Researcher: The target is an anti-anti-sigma factor from Gammaproteobacteria, or possibly one domain of it.

Its sequence is: MTIHAVTDDKIATITLGSTFDFSAVEEFRKAYSSQTAKEYIVDFRDTEYMDSSGLGMLLNMKRHLEGAAEKISLINCRTQVKKILLISRFEQKFHIT

The starting minibinder, 90 residues long, is: MKKTIKEIAEKAYIDLGGSKEKFEELYEKAKNKIKNEEDIAVYALSGWLEYEILGAEDENGNPVGLVSEEFLDELDEKLDEIIKKAKEEQ

Folding the sequences together gives this model.
């Protein structure tokens, strides 16, 4: 299992694997859907590659958590991931650190 | 008129500047691995980024395909339509 989710003190942290693309769609949905939290953190520390399907997954997550989640943060983004997030203006939808 | 999730996503992809042929290609690829119809459609629609980002650089290698706020808002609305339709069918 490459995607891991843990909720502690109303904060769900979802740690991704080395790639965040088409192959992760069902695992990612299960990860955030199985948590109940007010704040969600998507941790990219191990992620070396993300593509357009990764962006779609993040937007879909945000829409599904609307009304429950107060904040979604994307953390530990490496250069390639950060570049794609910047180009897509995802800082308008997510807290990026 | 009753539209399927696939038809809603196809129209959205075309409205955002994509081709029907490319949408079908992306949809079939996703269907071979993903069972959830909403996820299939979201994946195919997300393929607009191959179109907008990965091939859009200036002569110096700088990104010039920054997604406009208007385009991002339109994409958000299309995704909302897909999710609403998926909830009606579940």
């Amino acid at each position: 299992m490459t995607i891991h989710a843990v909720t502690d003190d109303k904060i769900a942290t979802i740690t991704l694997g080395s790639t965040f693309d088409f192959s992760a769609v069902e695992e990612f949905r299960k990860a955030y859907s199985s948590q109940t939290a007010k704040e969600y953190i998507v941790d990219f520390r191990d992620t070396e590659y993300m593509d357009s399907s990764g962006l779609g997954m993040l937007l879909n997550m945000k829409r599904h958590l609307e009304g429950a989640a107060e904040k979604i943060s994307l953390i530990n983004c490496r250069t390639q991931v950060k570049k794609i997030l910047l180009i897509s203006r995802f800082e308008q939808k997510f807290h990026i650190t | 008129m009753k539209k399927t999730i696939k038809e809603i996503a196809e129209k959205a992809y075309i409205d955002l500047g994509g081709s029907k042929e490319k949408f079908e290609e992306l949809y079939e690829k996703a269907k071979n691995k993903i069972k959830n119809e909403e996820d299939i459609a979201v994946y195919a629609l997300s393929g607009w980024l191959e179109y907008e980002i990965l091939g859009a650089e200036d002569e110096n290698g700088n990104p010039v395909g920054l997604v406009s706020e208007e385009f991002l808002d339109e994409l958000d609305e299309k995704l909302d339509e897909i999710i609403k339709k998926a909830k009606e069918e579940q």

What is the site like?

Modeller: It is mostly helical. The target offers hydrophobic side chains such as Phe22, Leu55 and Ile87, small residues such as Ser52 and Gly56, and charged ones including Arg29, Asp51, Arg63 and Arg89. All structures and binding effects discussed here are computed, not measured.

Researcher: The starting binder is our incumbent, the best design so far. How does a mutant with Val42Thr, Asp73Trp and Asp80Glu compare?

Modeller: Val42 is in helix 3 and both aspartates are in helix 4. The incumbent cannot be placed reliably on the target, so its residues have no assignable contacts. The mutant is a poorer predicted binder and is also unplaced, leaving the cause open.

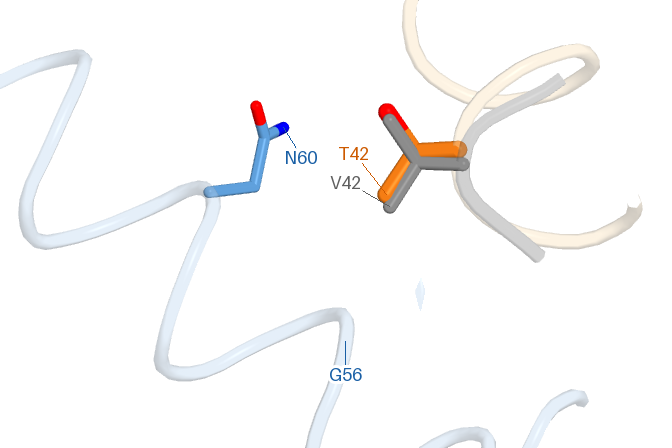
Val42Thr is shown near target Gly56 and Asn60, with the old side chain gray, the new one orange and target residues blue. Here and below, any dashes link polar atoms that lie close in one sampled model; the discussion ignores those that don't recur across predictions.

Researcher: What about Ile34Ala and Gly65Tyr in the binder's loops, with Glu38Asp in helix 3?

Modeller: These shorten two side chains and replace a flexible glycine with an aromatic residue. The combination is inferior by the score, with no dependable pose to explain why.

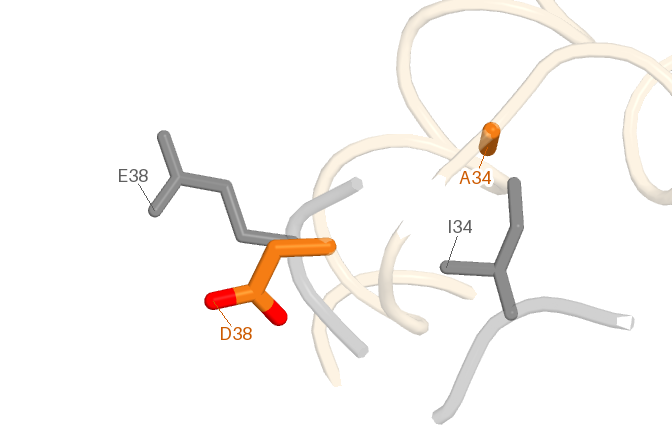
Glu38Asp and Ile34Ala are shown with the old binder laid onto the new pose and no target residue close enough to draw.

Researcher: And Lys33Ser, in helix 2?

Modeller: A long, positive side chain becomes short and neutral. Predicted binding is about the same, the docking remains uncertain, and the incumbent stays.

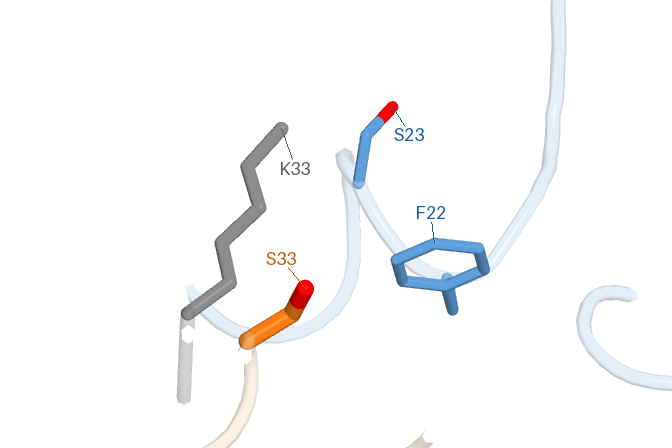
Lys33Ser is shown with target Phe22 and Ser23.

Researcher: What happens with Asp39Gln, Tyr43Ser and Ile53Asn?

Modeller: Helix 3 gives up a charge, an aromatic ring and a branched hydrocarbon for neutral polar groups. The result is a poorer predicted binder. Without a settled pose, no lost contact can be blamed.

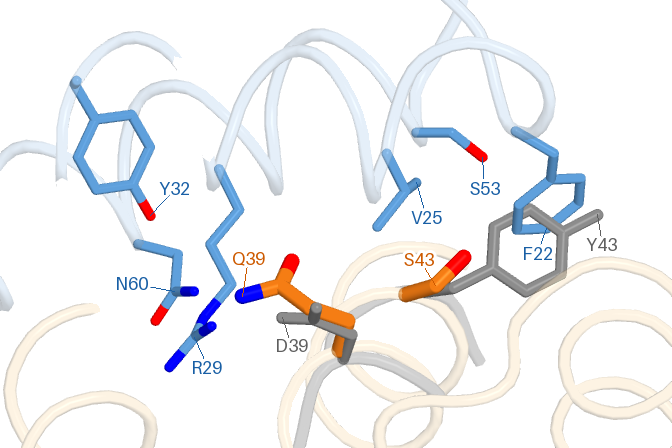
Asp39Gln and Tyr43Ser appear with target Phe22, Val25, Arg29, Tyr32, Ser53 and Asn60.

Researcher: How do Lys33Tyr, Tyr43Trp and Leu79Phe fare?

Modeller: They add aromatic bulk to helices 2, 3 and 4. By the score this mutant is inferior, and its position on the target is too doubtful to suggest a reason.

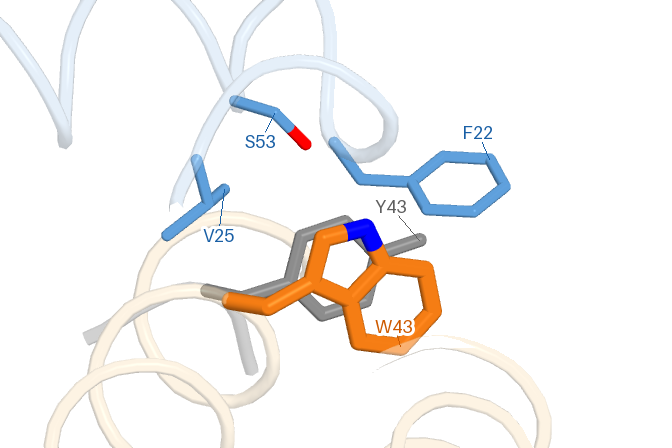
Tyr43Trp is shown with target Phe22, Val25 and Ser53.

Researcher: And Ile34Met alone?

Modeller: The loop residue stays hydrophobic but becomes unbranched and more flexible. That is predicted to destabilize the complex, though again there are no trustworthy contacts to interpret.

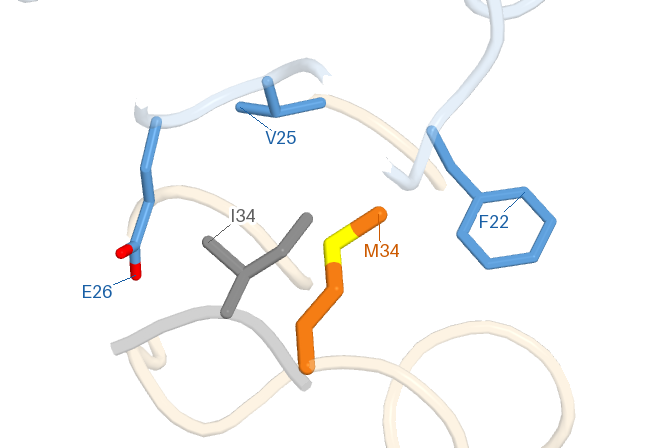
Ile34Met appears beside target Phe22, Val25 and Glu26.

Researcher: What does Ile83Val do?

Modeller: It trims one carbon from a side chain in helix 4. The score is essentially unchanged, no clear pose emerges, and the starting design remains the incumbent.

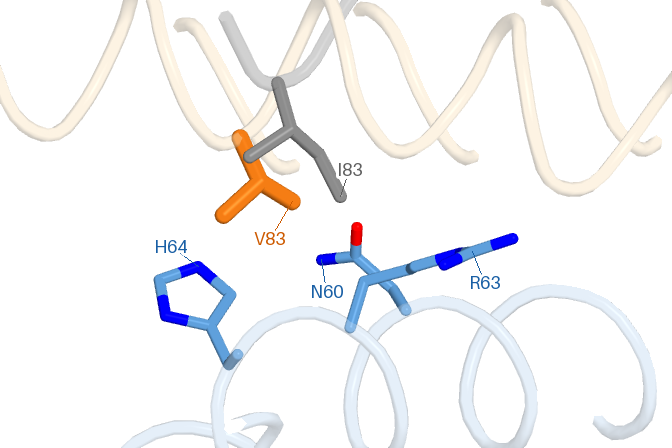
Ile83Val is shown with target Asn60, Arg63 and His64.

Researcher: What about Glu57Met?

Modeller: An acidic loop residue with no assignable partner becomes hydrophobic. This mutant is a far better predicted binder and becomes the incumbent. The binder now has a defined pose, with Met57 resting against target Ile87. Methionine probably suits that nonpolar surface, where glutamate would have to shed water without gaining a compensating partner.

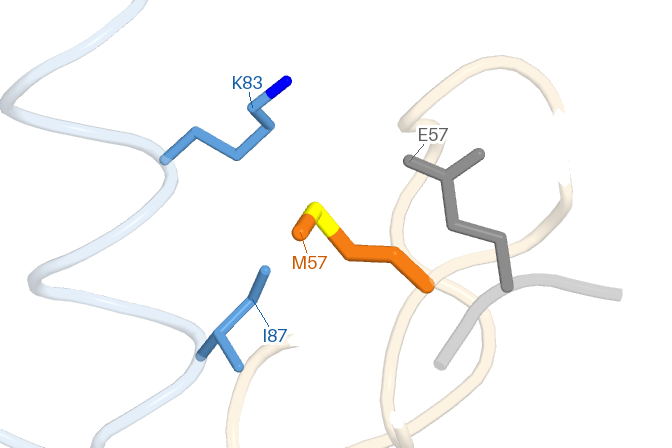
Glu57Met is shown with target Lys83 and Ile87.

Researcher: With Met57 carried forward, what follows from Glu38Arg, Asp39Leu and Glu50Asp in helix 3?

Modeller: In the incumbent, Glu38 and Asp39 both form salt bridges with target Arg29. Glu38 also hydrogen-bonds to target Asn60 and His64, Asp39 touches target Val25, and Glu50 hydrogen-bonds to target Ser52. With the mutations, the modelled interface deteriorates sharply and the pose becomes unreliable. Removing both acids and putting a positive charge near Arg29 is a plausible cause, but the three effects cannot be separated.

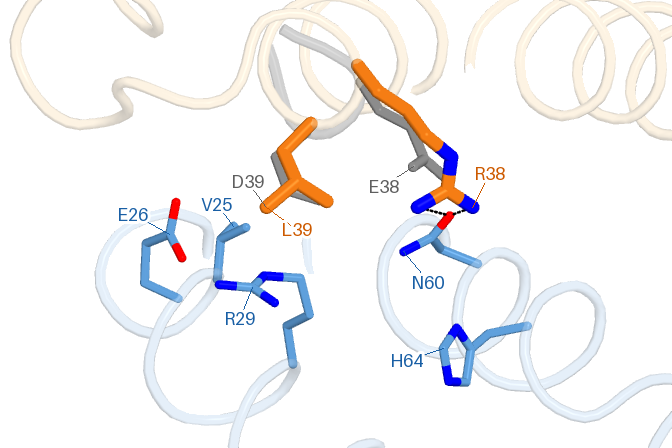
Asp39Leu and Glu38Arg appear with target Val25, Glu26, Arg29, Asn60 and His64.

Researcher: How about Leu49Pro?

Modeller: Binder Leu49, in helix 3, lies against target Leu55. The mutant is far inferior by the score and no longer docks convincingly. Proline lacks the backbone hydrogen-bond donor a helix needs, so it may distort the helix as well as remove leucine's fit.

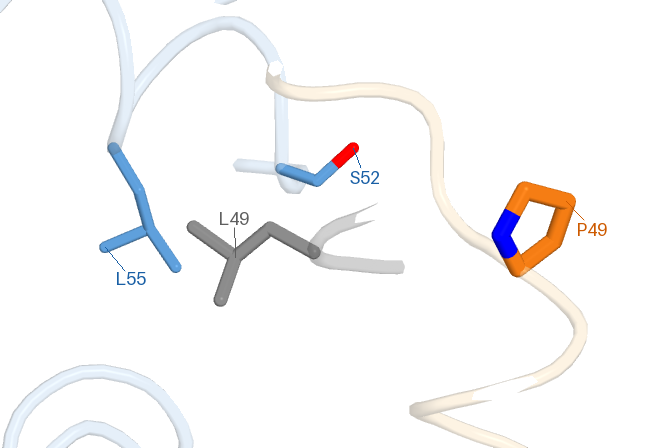
Leu49Pro is shown laid onto the earlier design's pose, with target Ser52 and Leu55.

Researcher: And Leu49Ile at the same position?

Modeller: The leucine touching target Leu55 becomes its isomer, which is predicted to destabilize the complex greatly. Ile49 still reaches Leu55 and also meets target Ser52, while binder Glu50 loses its hydrogen bond to that serine. Branching nearer the backbone may disturb the local fit. Together, the two substitutions suggest that leucine's shape matters, beyond its hydrophobicity.

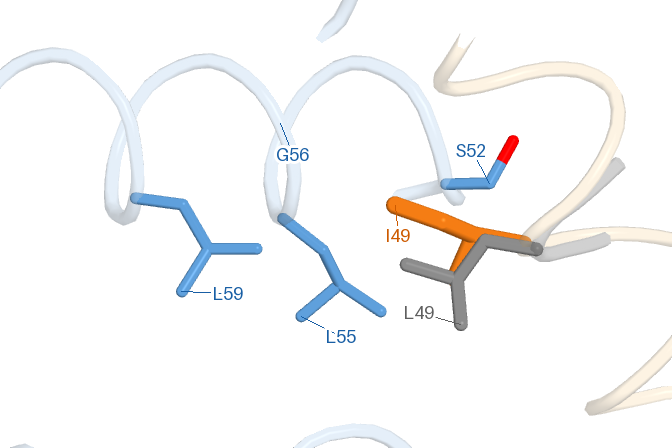
Leu49Ile appears with target Ser52, Leu55, Gly56 and Leu59.

Researcher: What does Ile83Val do in the Met57 background?

Modeller: Here binder Ile83 contacts target Arg63 and His64. The modelled interface improves, and this mutant becomes the incumbent. Val83 keeps only the Arg63 contact. Nearby, binder Asp80 stops pressing on Arg63 and no longer sits close to target Glu66, so reduced repulsion between acids may contribute. The same mutation makes no real difference in the starting design, perhaps because its benefit requires an established pose.

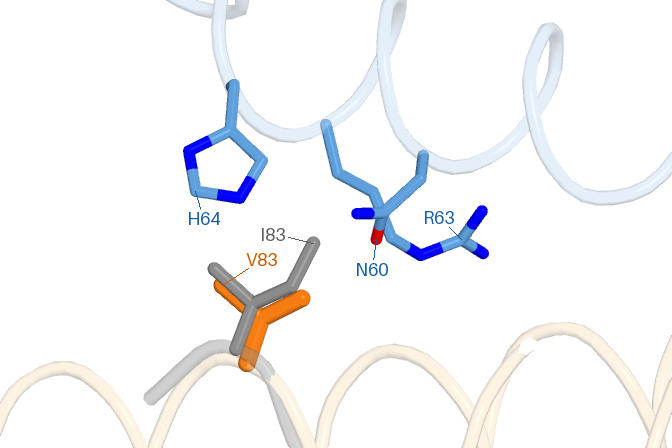
Ile83Val is shown beside target Asn60, Arg63 and His64.

Researcher: With Met57 and Val83 in place, how does Gly65Ser fare?

Modeller: This loop glycine only grazes target Ile87. The mutant is a much poorer predicted binder. Ser65 lies against Ile87 and hydrogen-bonds to its backbone, but binder Met57 and Leu66 lose their contacts with it, and binder Gly61 loses a backbone hydrogen bond to target Lys83. Binder Glu50 also approaches the like-charged target Asp51. These costs apparently outweigh the gains, which include new helix 4 contacts with target Lys93.

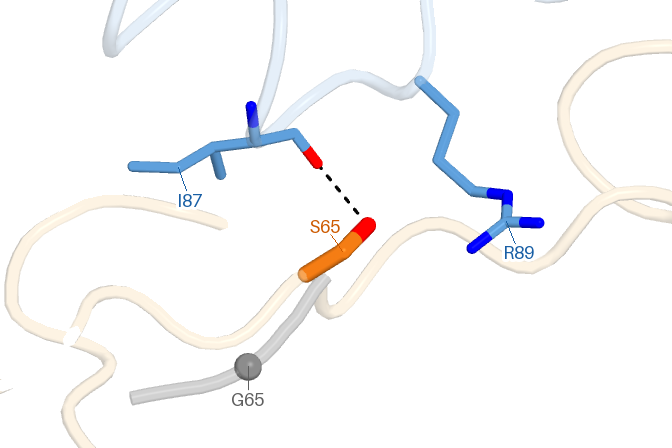
Gly65Ser is shown with target Ile87 and Arg89.

Researcher: What if Gly65Ser comes with Gly47Lys and Trp48Arg?

Modeller: In helix 3, Gly47 just brushes target Ser52 and Trp48 has no persistent target contact, while Gly65 skims target Ile87. This mutant is far superior by the score, and all three mutations join the incumbent. Lys47 forms a salt bridge with target Asp51, Arg48 finds no steady partner, and Ser65 touches Ile87 only lightly. Contacts with target Phe22 and Glu26 also shift from binder Lys29, Lys33 and Lys35 to Ala30 and Ile34.

The salt bridge is an attractive explanation, but no mutant isolates Lys47 or Arg48. Since Gly65Ser alone is unfavorable, the gain seems to need one or both of its companions.

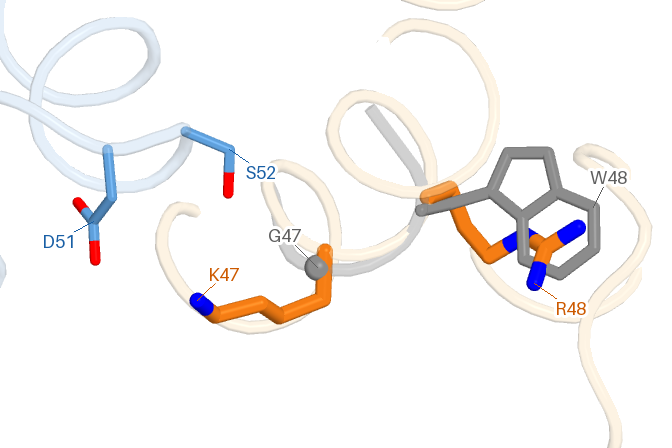
Gly47Lys and Trp48Arg appear with target Asp51 and Ser52.

Researcher: Against that incumbent, what does Leu72Trp do?

Modeller: Leu72, in helix 4, leans on target Arg89. With tryptophan, the modelled interface deteriorates severely. Trp72 contacts target Leu59, Ser88, Phe90 and Lys93 and hydrogen-bonds to the Ser88 backbone, while binder Glu69 loses its hydrogen bond to target Gln92. Contacts around target Phe22 change too, so the large ring may push the binder into a less favorable position. More contacts need not mean a better fit.

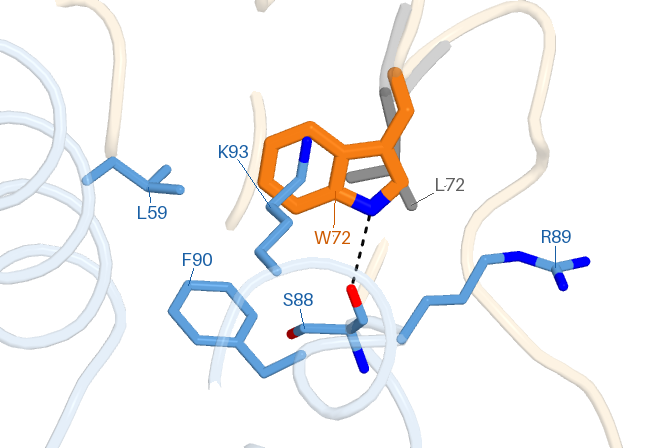
Leu72Trp is shown with target Leu59, Ser88, Arg89, Phe90 and Lys93.

Researcher: And Leu72Ala?

Modeller: The side chain touching target Arg89 shrinks to a methyl group. Predicted binding hardly changes, and the incumbent keeps leucine. Ala72 has no lasting target contact, and the bond from Glu69 to target Gln92 disappears again. That bond therefore seems dispensable, which points toward bulk as tryptophan's problem.

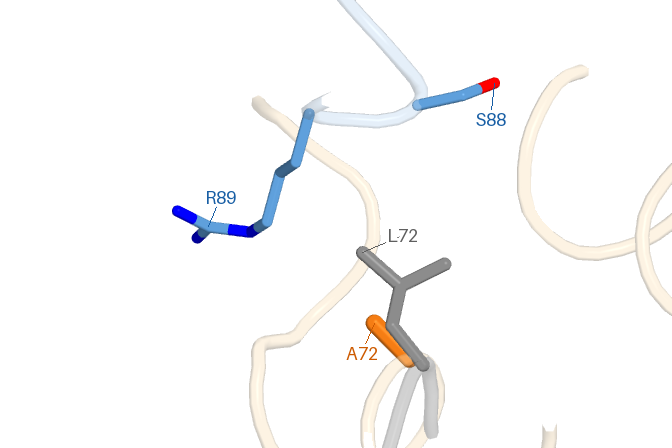
Leu72Ala appears with target Ser88 and Arg89.

Researcher: What about Ile53Glu?

Modeller: Binder Ile53, in helix 3, sits against target Ile87. The mutation is predicted to destabilize the complex strongly. Glu53 makes no steady target contact, Met57 loses its contact with target Lys83, and binder Ser46 loses its backbone hydrogen bond to target Ser52, although Lys47 and Glu50 gain hydrogen bonds to that serine. A carboxylate probably fits badly in the hydrophobic cluster around Ile87, echoing the comparison at position 57.

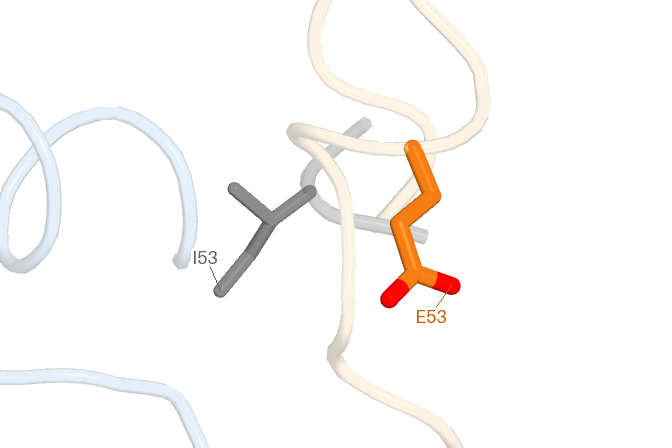
Ile53Glu is shown with the old binder laid onto the new pose and no target residue near enough to draw.

Researcher: How does Val83Thr compare?

Modeller: Binder Val83 touches target Arg63, and threonine has a similar shape with a hydroxyl replacing a methyl. The two are about level by the score, so valine stays. Thr83 keeps that contact, hydrogen-bonds to Arg63 and touches target His64, while binder Glu38 loses its hydrogen bond to target Asn60 and contacts near target Phe22 shift. The gains and losses may cancel.

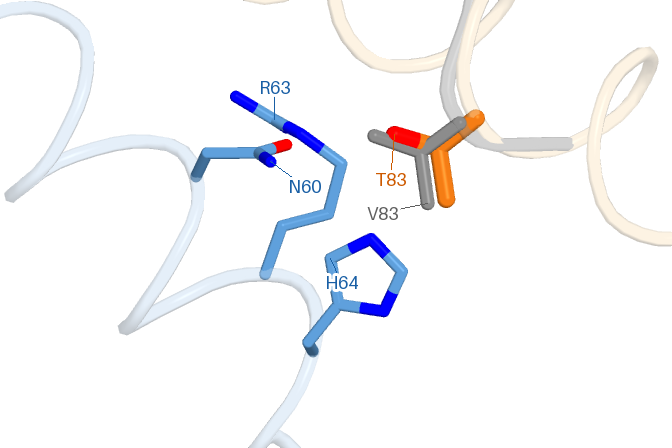
Val83Thr appears with target Asn60, Arg63 and His64.

Researcher: Which design is best overall?

Modeller: The one carrying Gly47Lys, Trp48Arg, Glu57Met, Gly65Ser and Ile83Val. It is a far better predicted binder than the start, with a confidently modelled interface.

Its sequence is: MKKTIKEIAEKAYIDLGGSKEKFEELYEKAKNKIKNEEDIAVYALSKRLEYEILGAMDENGNPVSLVSEEFLDELDEKLDEIVKKAKEEQ

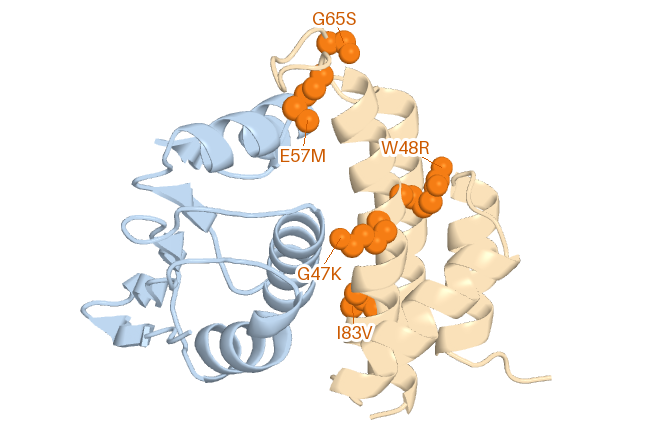
The whole final complex is shown with the target pale blue, the binder pale orange and side chains that differ from the start as orange spheres.

Researcher: What does this target want from a binder?

Modeller: The predictions most clearly favor hydrophobic side chains around target Ile87, supplied by binder Ile53 and Met57, and leucine at binder position 49 against target Leu55. They also favor complementary charges, with binder Glu38 and Asp39 facing target Arg29 and binder Lys47 facing target Asp51, though that evidence comes from combined mutations.

In the final model, binder Ala30, Ile34 and Tyr43 cover target Phe22, and the backbone of binder Val67 hydrogen-bonds to that of target Ile87. Binder Glu69 pairs with target Arg89, and binder Asp76 and Asp80 with target Arg63. None of those binder residues is mutated in a reliably docked design, so their importance is less certain. Valine or threonine suits binder position 83, and leucine or alanine suits position 72.

The predictions argue against glutamate at binder position 53 or 57, proline or isoleucine at 49, tryptophan at 72, Gly65Ser without its companion mutations, and probably removal of the acids facing target Arg29.